Scientist: The target is a NUMOD4 domain-containing protein from Clostridium, possibly just one domain of it, and the binder is a 72-residue minibinder.

Target sequence: MLLKIPGYNNYFLSDDGRVFNKDMKELKLRQFKNTSYVRLSKDGIRKTLSVNKLLFDIYNLQETHLPLGDDEIGVRYNYSHYFFTNKLRCYNVKTRRFLKPIIRNDYISYSLCINKRKTVVYPLNYLRSFFKEDNLCV

Starting binder: SMSRREILALILAGAVRLASRRRRGAASEELEELERALEEIRRRVKEGGYTPEVRRRARRFARRLKRYRRRQ

Computed backbone of the complex, before any changes:
């Protein structure tokens, strides 16, 4: 699935984090730590954008393809093909399957495979990481 | 019904989703209503914890947010 990048009429983002121009040529991404960056041209000026932030902004608003329950909403994990839900589930868009949770002392985590590297992520901690205020919710 | 952690996750996920809409410049009466609904849930949790009323409001909010998303 390809969606137009808001503010950049000639560029499109896939749900797996690839960026294409209007001729459907895939752009090269620059890697920095655990995130990818893309350079886009707007009005003759080149800007560097975080692919993770683009995936969050574009696909979290356009997640009609996720097989979620009626009262279930999801948030993409960074620039990956994984979504966490408010039911603390993890959906893999590439395999179209929910992951099996790792449950330890009432904590729920998932082993994600991104760029052939495994990482363990806690959905609730990830969701809290968007907020710097400790008193957002108990 | 939803557990305490699921209600917390819904509040956080909802806040993330609505903030993303605002960052993209979205402005509508429906968005404002959703933001107020979420703030009311957050306030009730702070005041009285994870009551049955909070659970009912959280479920309703998630359905409204999902409906709002589909109208894009």
């Amino acid at each position: 699935m390809l969606l137009k990048i808001p503010g950049y009429n000639n560029y499109f983002l896939s749900d797996d984090g690839r960026v294409f121009n209007k001729d459907m040529k895939e752009l090269k991404l620059r890697q920095f730590k655990n995130t990818s960056y893309v350079r886009l041209s707007k009005d003759g000026i080149r800007k560097t954008l975080s692919v993770n932030k683009l995936l969050f902004d574009i696909y979290n608003l356009q997640e009609t393809h996720l097989p979620l329950g009626d009262d279930e909403i999801g948030v993409r994990y960074n620039y990956s093909h994984y979504f966490f839900t408010n039911k603390l589930r993890c959906y893999n868009v590439k395999t179209r399957r929910f992951l099996k949770p790792i449950i330890r002392n009432d904590y729920i985590s998932y082993s994600l495979c991104i760029n052939k590297r495994k990482t363990v992520v806690y959905p609730l901690n990830y969701l809290r990481s968007f907020f710097k205020e400790d008193n957002l919710c108990v | 019904s939803m557990s305490r952690r699921e209600i917390l996750a819904l509040i956080l996920a909802g806040a993330v989703r609505l903030a993303s809409r605002r960052r993209r410049g979205a402005a509508s009466e429906e968005l404002e209503e959703l933001e107020r609904a979420l703030e009311e849930i957050r306030r009730r949790v702070k005041e009285g914890g994870y009551t049955p009323e909070v659970r009912r409001r959280a479920r309703r909010f998630a359905r409204r947010l999902k409906r709002y998303r589909r109208r894009q």

Where does the binder sit?

Colleague: Its first helix lies across a largely hydrophobic surface that includes the target's I73, V75, L124, L127, F130 and F131. Its third helix runs beside the target loop carrying D70, D71 and E72. All the structures and effects on binding here come from computation, with nothing measured.

Scientist: What does R4->K do, in the binder's first helix?

Colleague: The modelled interaction gets stronger, and this mutant becomes the parent sequence, the one later mutations build on. Neither side chain keeps a steady hold on the target, and the charge is unchanged. Elsewhere, binder R59 replaces R63 in packing against target D71, but the contacts don't really explain the gain.

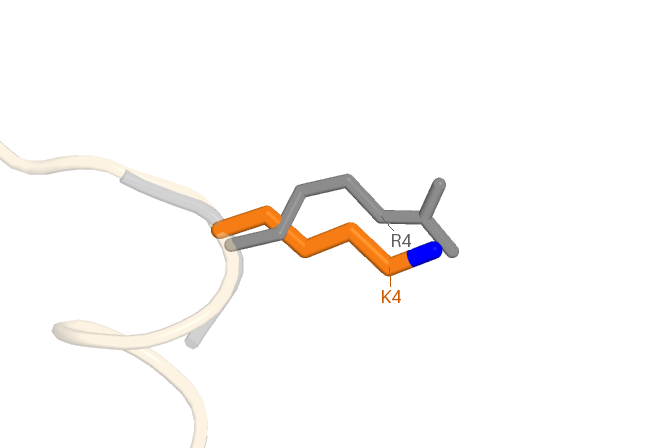
Binder mutation R4->K, with no target residue near enough to draw; close-ups show old side chains in gray, new ones in orange and target residues in blue. Throughout, dashed lines are the polar contacts of just the one model drawn; a bond that most other predictions lack is treated as absent in the text.

Scientist: And S20->R, further along that helix?

Colleague: It makes the modelled interaction much weaker, leaving no reliable placement for the binder. The serine only grazes target L61. A long, charged side chain may be awkward in these surroundings, though there is no dependable structure to show why.

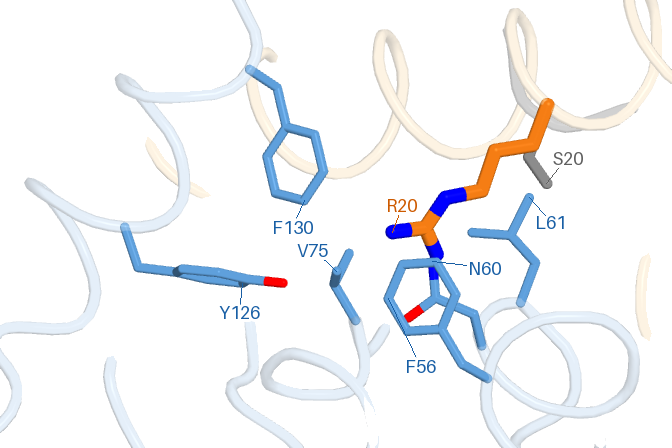
S20->R overlaid on the parent's pose, near target F56, N60, L61 and F130.

Scientist: How about L18->R + K66->N + R69->K?

Colleague: The modelled interaction is far weaker, and the binder's position becomes uncertain. In the parent, first-helix L18 has no lasting target contact. On the third helix, R69 brushes target Q62, while K66 lies against D70 and I73 and hydrogen-bonds to the E72 backbone. The shorter asparagine may lose that reach, but any of these mutations could be responsible.

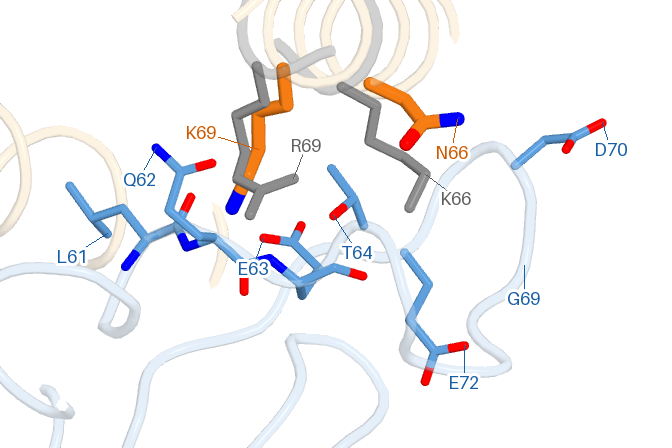
K66->N + R69->K overlaid on the parent's pose, near target Q62, E63, D70 and E72.

Scientist: What happens with S20->G + R24->E?

Colleague: Here the modelled interaction weakens sharply, with no trustworthy pose. Binder R24, late in the first helix, forms a salt bridge and a backbone hydrogen bond with target D57. Glutamate would put like charges together, and glycine may loosen the helix. Either could contribute.

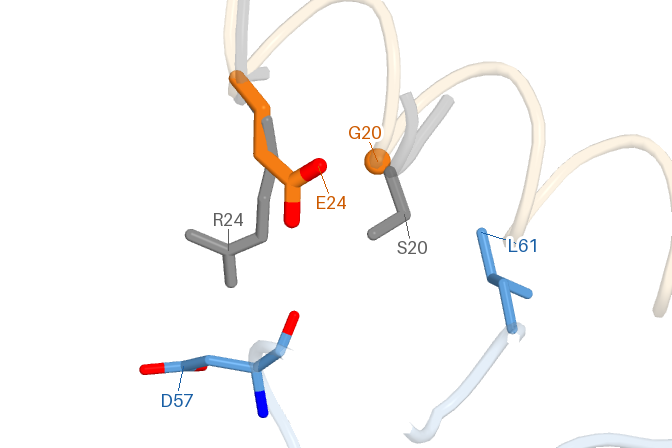
R24->E + S20->G overlaid on the parent's pose, beside target D57 and L61.

Scientist: What about V16->Q + R17->L + R69->K?

Colleague: The result is a much weaker modelled interaction. In the first helix, V16 nestles against target V75, F130 and F131, whereas polar glutamine keeps only F130. R17 touches L61 and V75, pairs with E63 and hydrogen-bonds to the G74 backbone; leucine retains just L61. K69 only skims the target, and binder K66 slips off I73. Lost hydrophobic packing and lost polar anchoring plausibly both count.

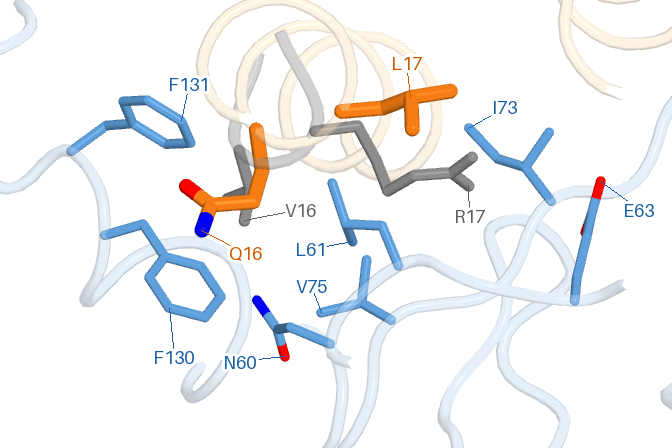
V16->Q + R17->L among target L61, E63, V75, F130 and F131.

Scientist: And L12->D + V16->W + R69->K?

Colleague: That leaves the modelled interaction far weaker and the pose unresolved. Binder L12, mid-way along the first helix's contact face, sits against target L127, R128, F131 and L136. Aspartate would bring charge into mostly greasy surroundings, and tryptophan may overfill the valine's space. Their effects can't be separated from each other or from R69->K.

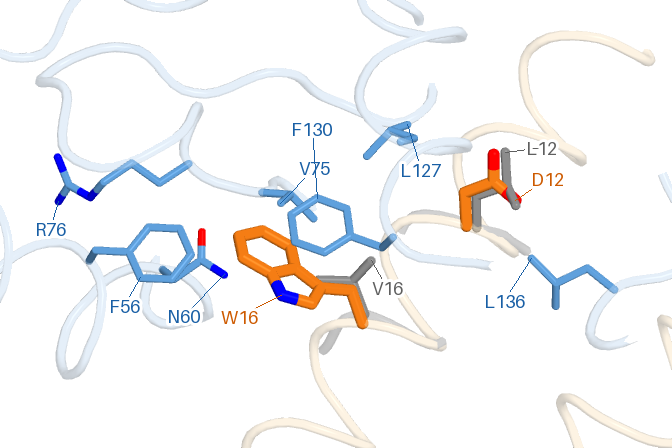
L12->D + V16->W overlaid on the parent's pose, near target V75, L127, F130 and L136.

Scientist: How does A13->Y + K66->R + R70->N fare?

Colleague: The modelled interaction becomes much weaker, without a credible arrangement for the complex. First-helix A13 rests on target I73, where a tyrosine ring may not fit. Arginine preserves the charge of K66 but could disturb its loop contacts, and third-helix R70 has no steady partner to lose. Crowding is a reasonable but unproven guess.

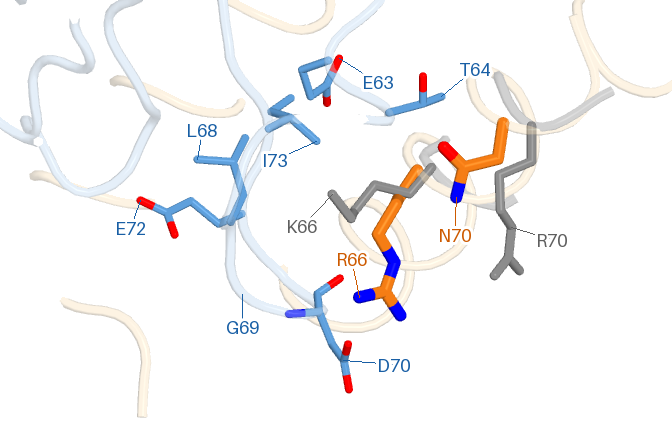
K66->R + R70->N overlaid on the parent's pose, beside target L68, G69, D70, E72 and I73.

Scientist: What comes of V16->A + R42->K?

Colleague: The modelled interaction gets weaker. Alanine still reaches target F131 but loses V75 and F130, presumably leaving the patch underfilled. On the second helix, lysine keeps the contact with target L136 and trades a hydrogen bond to the N135 backbone for a salt bridge with E133. Binder L12 also loses L136, and R24 its hydrogen bond to D57.

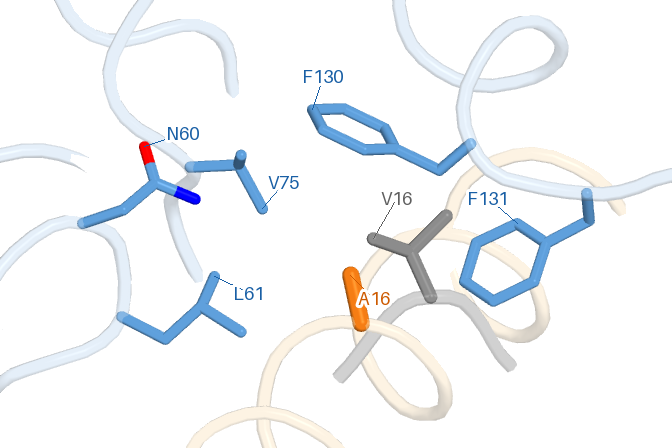
V16->A near target V75, F130 and F131.

Scientist: And L12->E + A15->P + R70->Y?

Colleague: These give a far weaker modelled interaction, with no settled binding position. Glutamate puts charge where L12 meets the hydrophobic patch. Proline replaces the alanine touching target F131 and could kink the first helix. Both are plausible causes, while R70 has no steady contact to give up.

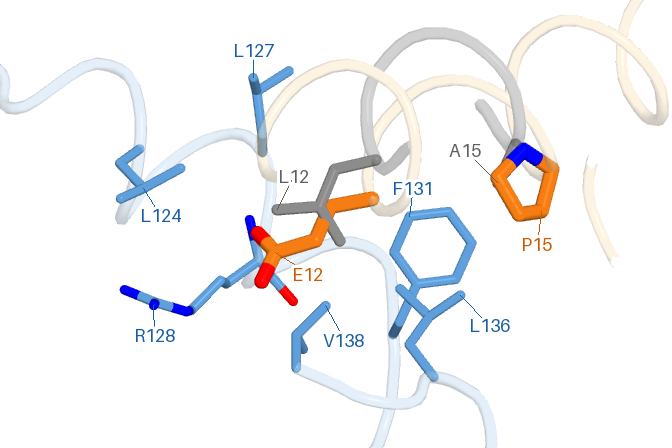
L12->E + A15->P overlaid on the parent's pose, near target L127, R128, F131 and L136.

Scientist: What about R59->K + K66->A, both in the third helix?

Colleague: Together they make the modelled interaction stronger, so this is the new parent sequence. Position 59 gives up its salt bridge and packing with target D71. Alanine drops the lysine's contacts with D70, E72 and I73 and rests on D71, as binder R63 now does too. Binder A9 gains target L88, while E6 loses K87 and R24 loses its packing and hydrogen bond with D57. Perhaps the helix settles more snugly against the loop, but neither mutation can take sole credit.

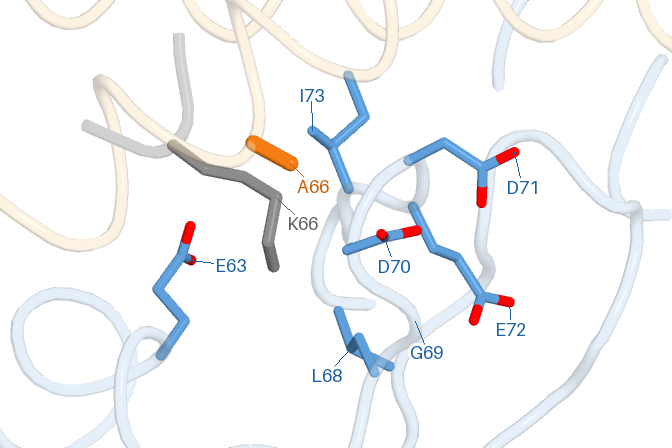
K66->A beside target D70, D71, E72 and I73.

Scientist: How about L8->E + S20->R?

Colleague: The modelled interaction comes out much weaker, and the binder has no convincing placement. First-helix L8 leans on target L124, a poor partner for glutamate. S20 has no steady contact now, but arginine there was already costly alone, so the blame is unclear.

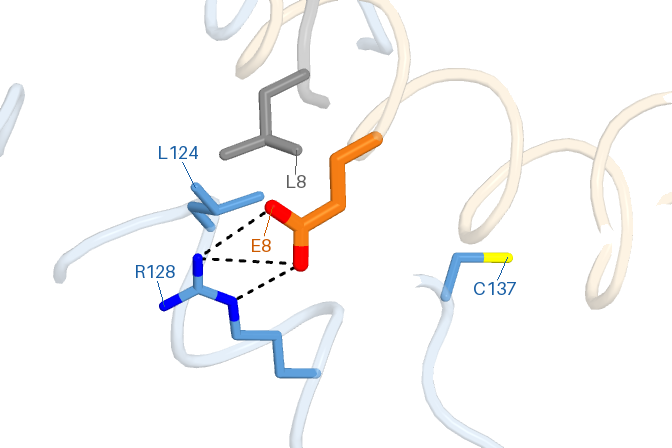
L8->E near target L124, R128 and C137.

Scientist: What does A13->I do?

Colleague: It greatly weakens the modelled interaction, and the binder adopts a different pose. Alanine fits against target I73 and L127; isoleucine ends up against L127, R128, F131 and V138. The branched side chain is probably too large for the original spot, hydrophobic though it is.

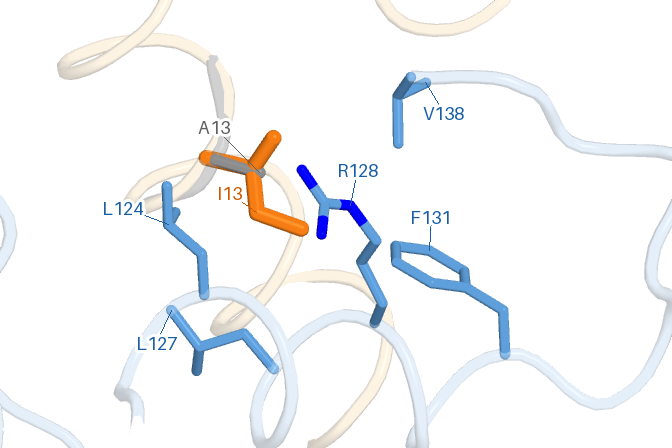
A13->I with the parent binder overlaid on the mutant's pose, near target L127, R128, F131 and V138.

Scientist: And K4->A + V45->R?

Colleague: A far weaker modelled interaction follows, with the pose left in doubt. K4 has no regular target partner, while second-helix V45 touches target C137. Arginine could spoil that nonpolar contact, although position 4 has already mattered without touching the target.

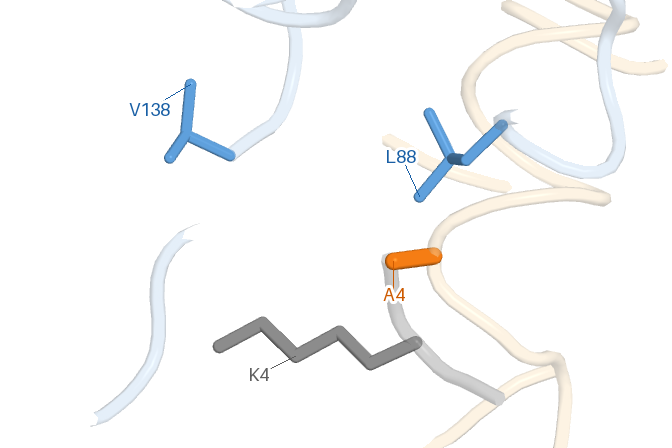
K4->A overlaid on the parent's pose, with target L88 and V138.

Scientist: What happens with A66->Y?

Colleague: The modelled interaction gets much weaker. Tyrosine lies against target D70, where alanine met D71. Binder L10 gains I73 and R21 gains L61, while K46 loses C137. A rigid ring may shift the helix off the loop in a way that alanine and flexible lysine don't.

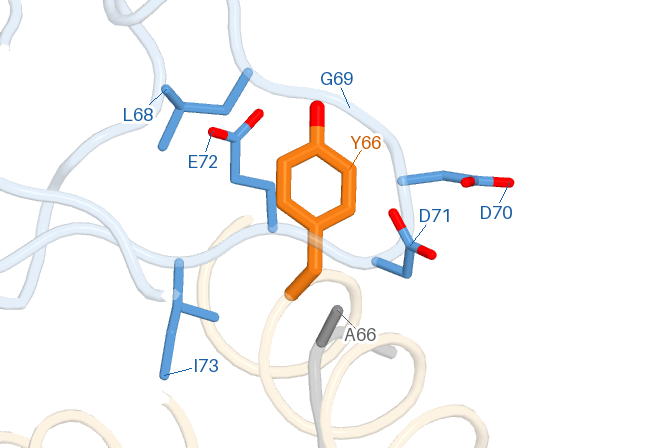
A66->Y beside target D70, D71 and I73.

Scientist: How does E6->Q + L10->M + A13->G turn out?

Colleague: Much weaker is the verdict on the modelled interaction, and no pose is dependable. Along the first helix, E6 brushes target N86 and K87, and L10 rests on N86. Glycine removes the methyl group that meets I73 and L127 and makes the helix floppier. Position 13 may need an exact fit, though the other mutations could contribute.

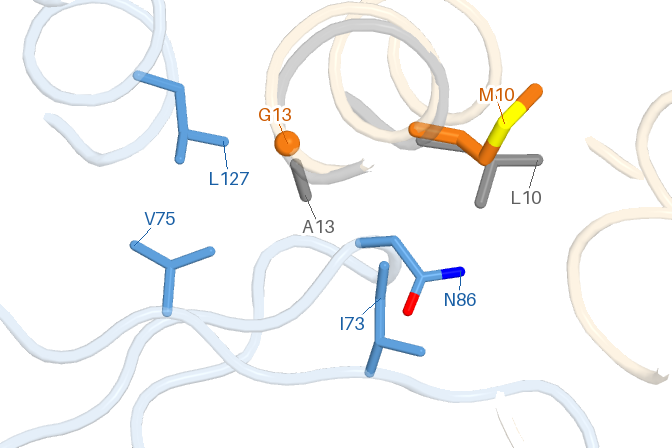
A13->G + L10->M overlaid on the parent's pose, near target I73, N86 and L127.

Scientist: What about R5->H + S20->R + R69->A?

Colleague: The modelled interaction gets stronger, and this mutant takes over as the parent sequence. Near the start of the first helix, histidine exchanges arginine's hydrogen bond to the target's D106 backbone for packing against Y107 and L124, good neighbours for a ring. R20 lightly touches target Y59 and Q62. A69 gives up its hold on E63, while binder R70 gains hydrogen bonds to the L68 and G69 backbone. S20->R was costly alone in an earlier parent, so its effect seems to depend on context, and no single mutation can be credited.

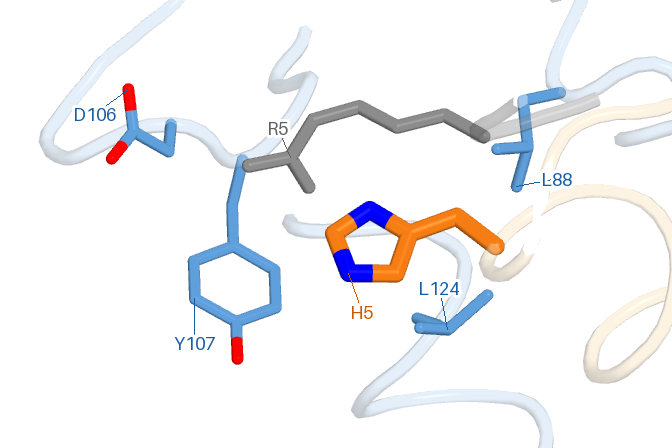
R5->H near target D106, Y107 and L124.

Scientist: And G14->Y + R20->Q + R24->K, all in the first helix?

Colleague: They leave the modelled interaction far weaker, and the pose shifts. Tyrosine, like glycine, only grazes target I73. Glutamine meets F56 instead of Y59 and Q62, and K24 brushes I58 and L61, where R24 had no steady contact. Binder A66 loses D71. The added bulk may nudge the binder out of place, but the cause isn't isolated.

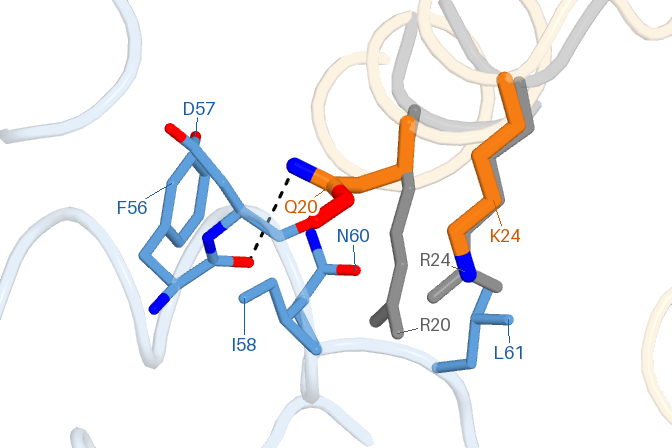
R20->Q + R24->K with the parent binder overlaid on the mutant's pose, near target F56, I58 and L61.

Scientist: What does E32->D do, in the second helix?

Colleague: The modelled interaction stays about the same, and the parent sequence is kept. Both residues are acidic, and neither makes lasting contact with the target.

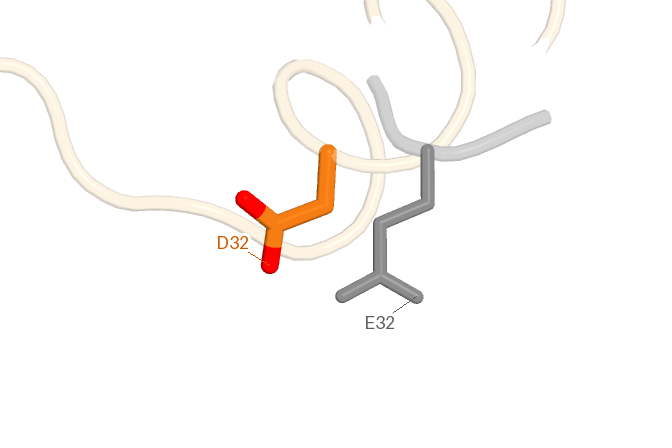
E32->D, with no target residue near enough to draw.

Scientist: Which design comes out best overall?

Colleague: The one carrying R4->K + R5->H + S20->R + R59->K + K66->A + R69->A. Its modelled interaction is far stronger than the starting binder's, and its interface is predicted with confidence.

Final binder: SMSKHEILALILAGAVRLARRRRRGAASEELEELERALEEIRRRVKEGGYTPEVRRRAKRFARRLARYARRQ

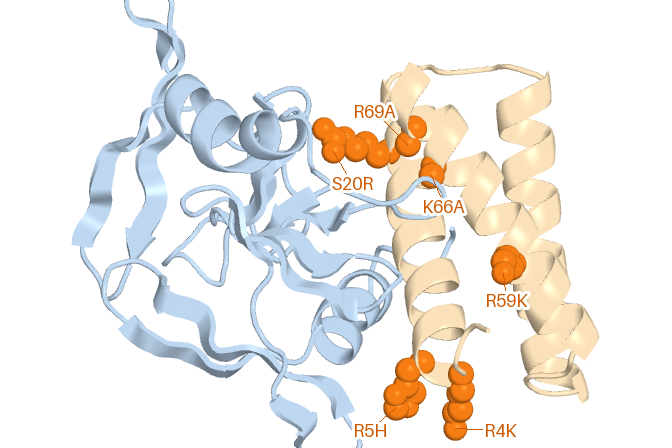
The whole final complex, with the target in pale blue, the binder in pale orange and side chains that differ from the start as orange spheres.

Scientist: So what does this target want from a binder?

Colleague: The predictions favor a closely fitted, mostly nonpolar face on the first helix. Binder L8, L12, A15 and V16 cover target L124, L127, F130 and F131, while A9 and L10 meet N86 and A13 sits against I73. H5 extends that face to Y107, and R17 hydrogen-bonds to the G74 backbone. On the third helix, A62, R63 and A66 rest on D71, L65 meets I73, and R70 reaches the loop's backbone.

The clearest things to avoid are a bulky branched side chain at position 13 and a large ring at 66. With less certainty, since those mutations come in groups, the predictions also disfavor acidic residues at 8 and 12, replacing V16 or R17, and putting proline or additional glycine into the first helix.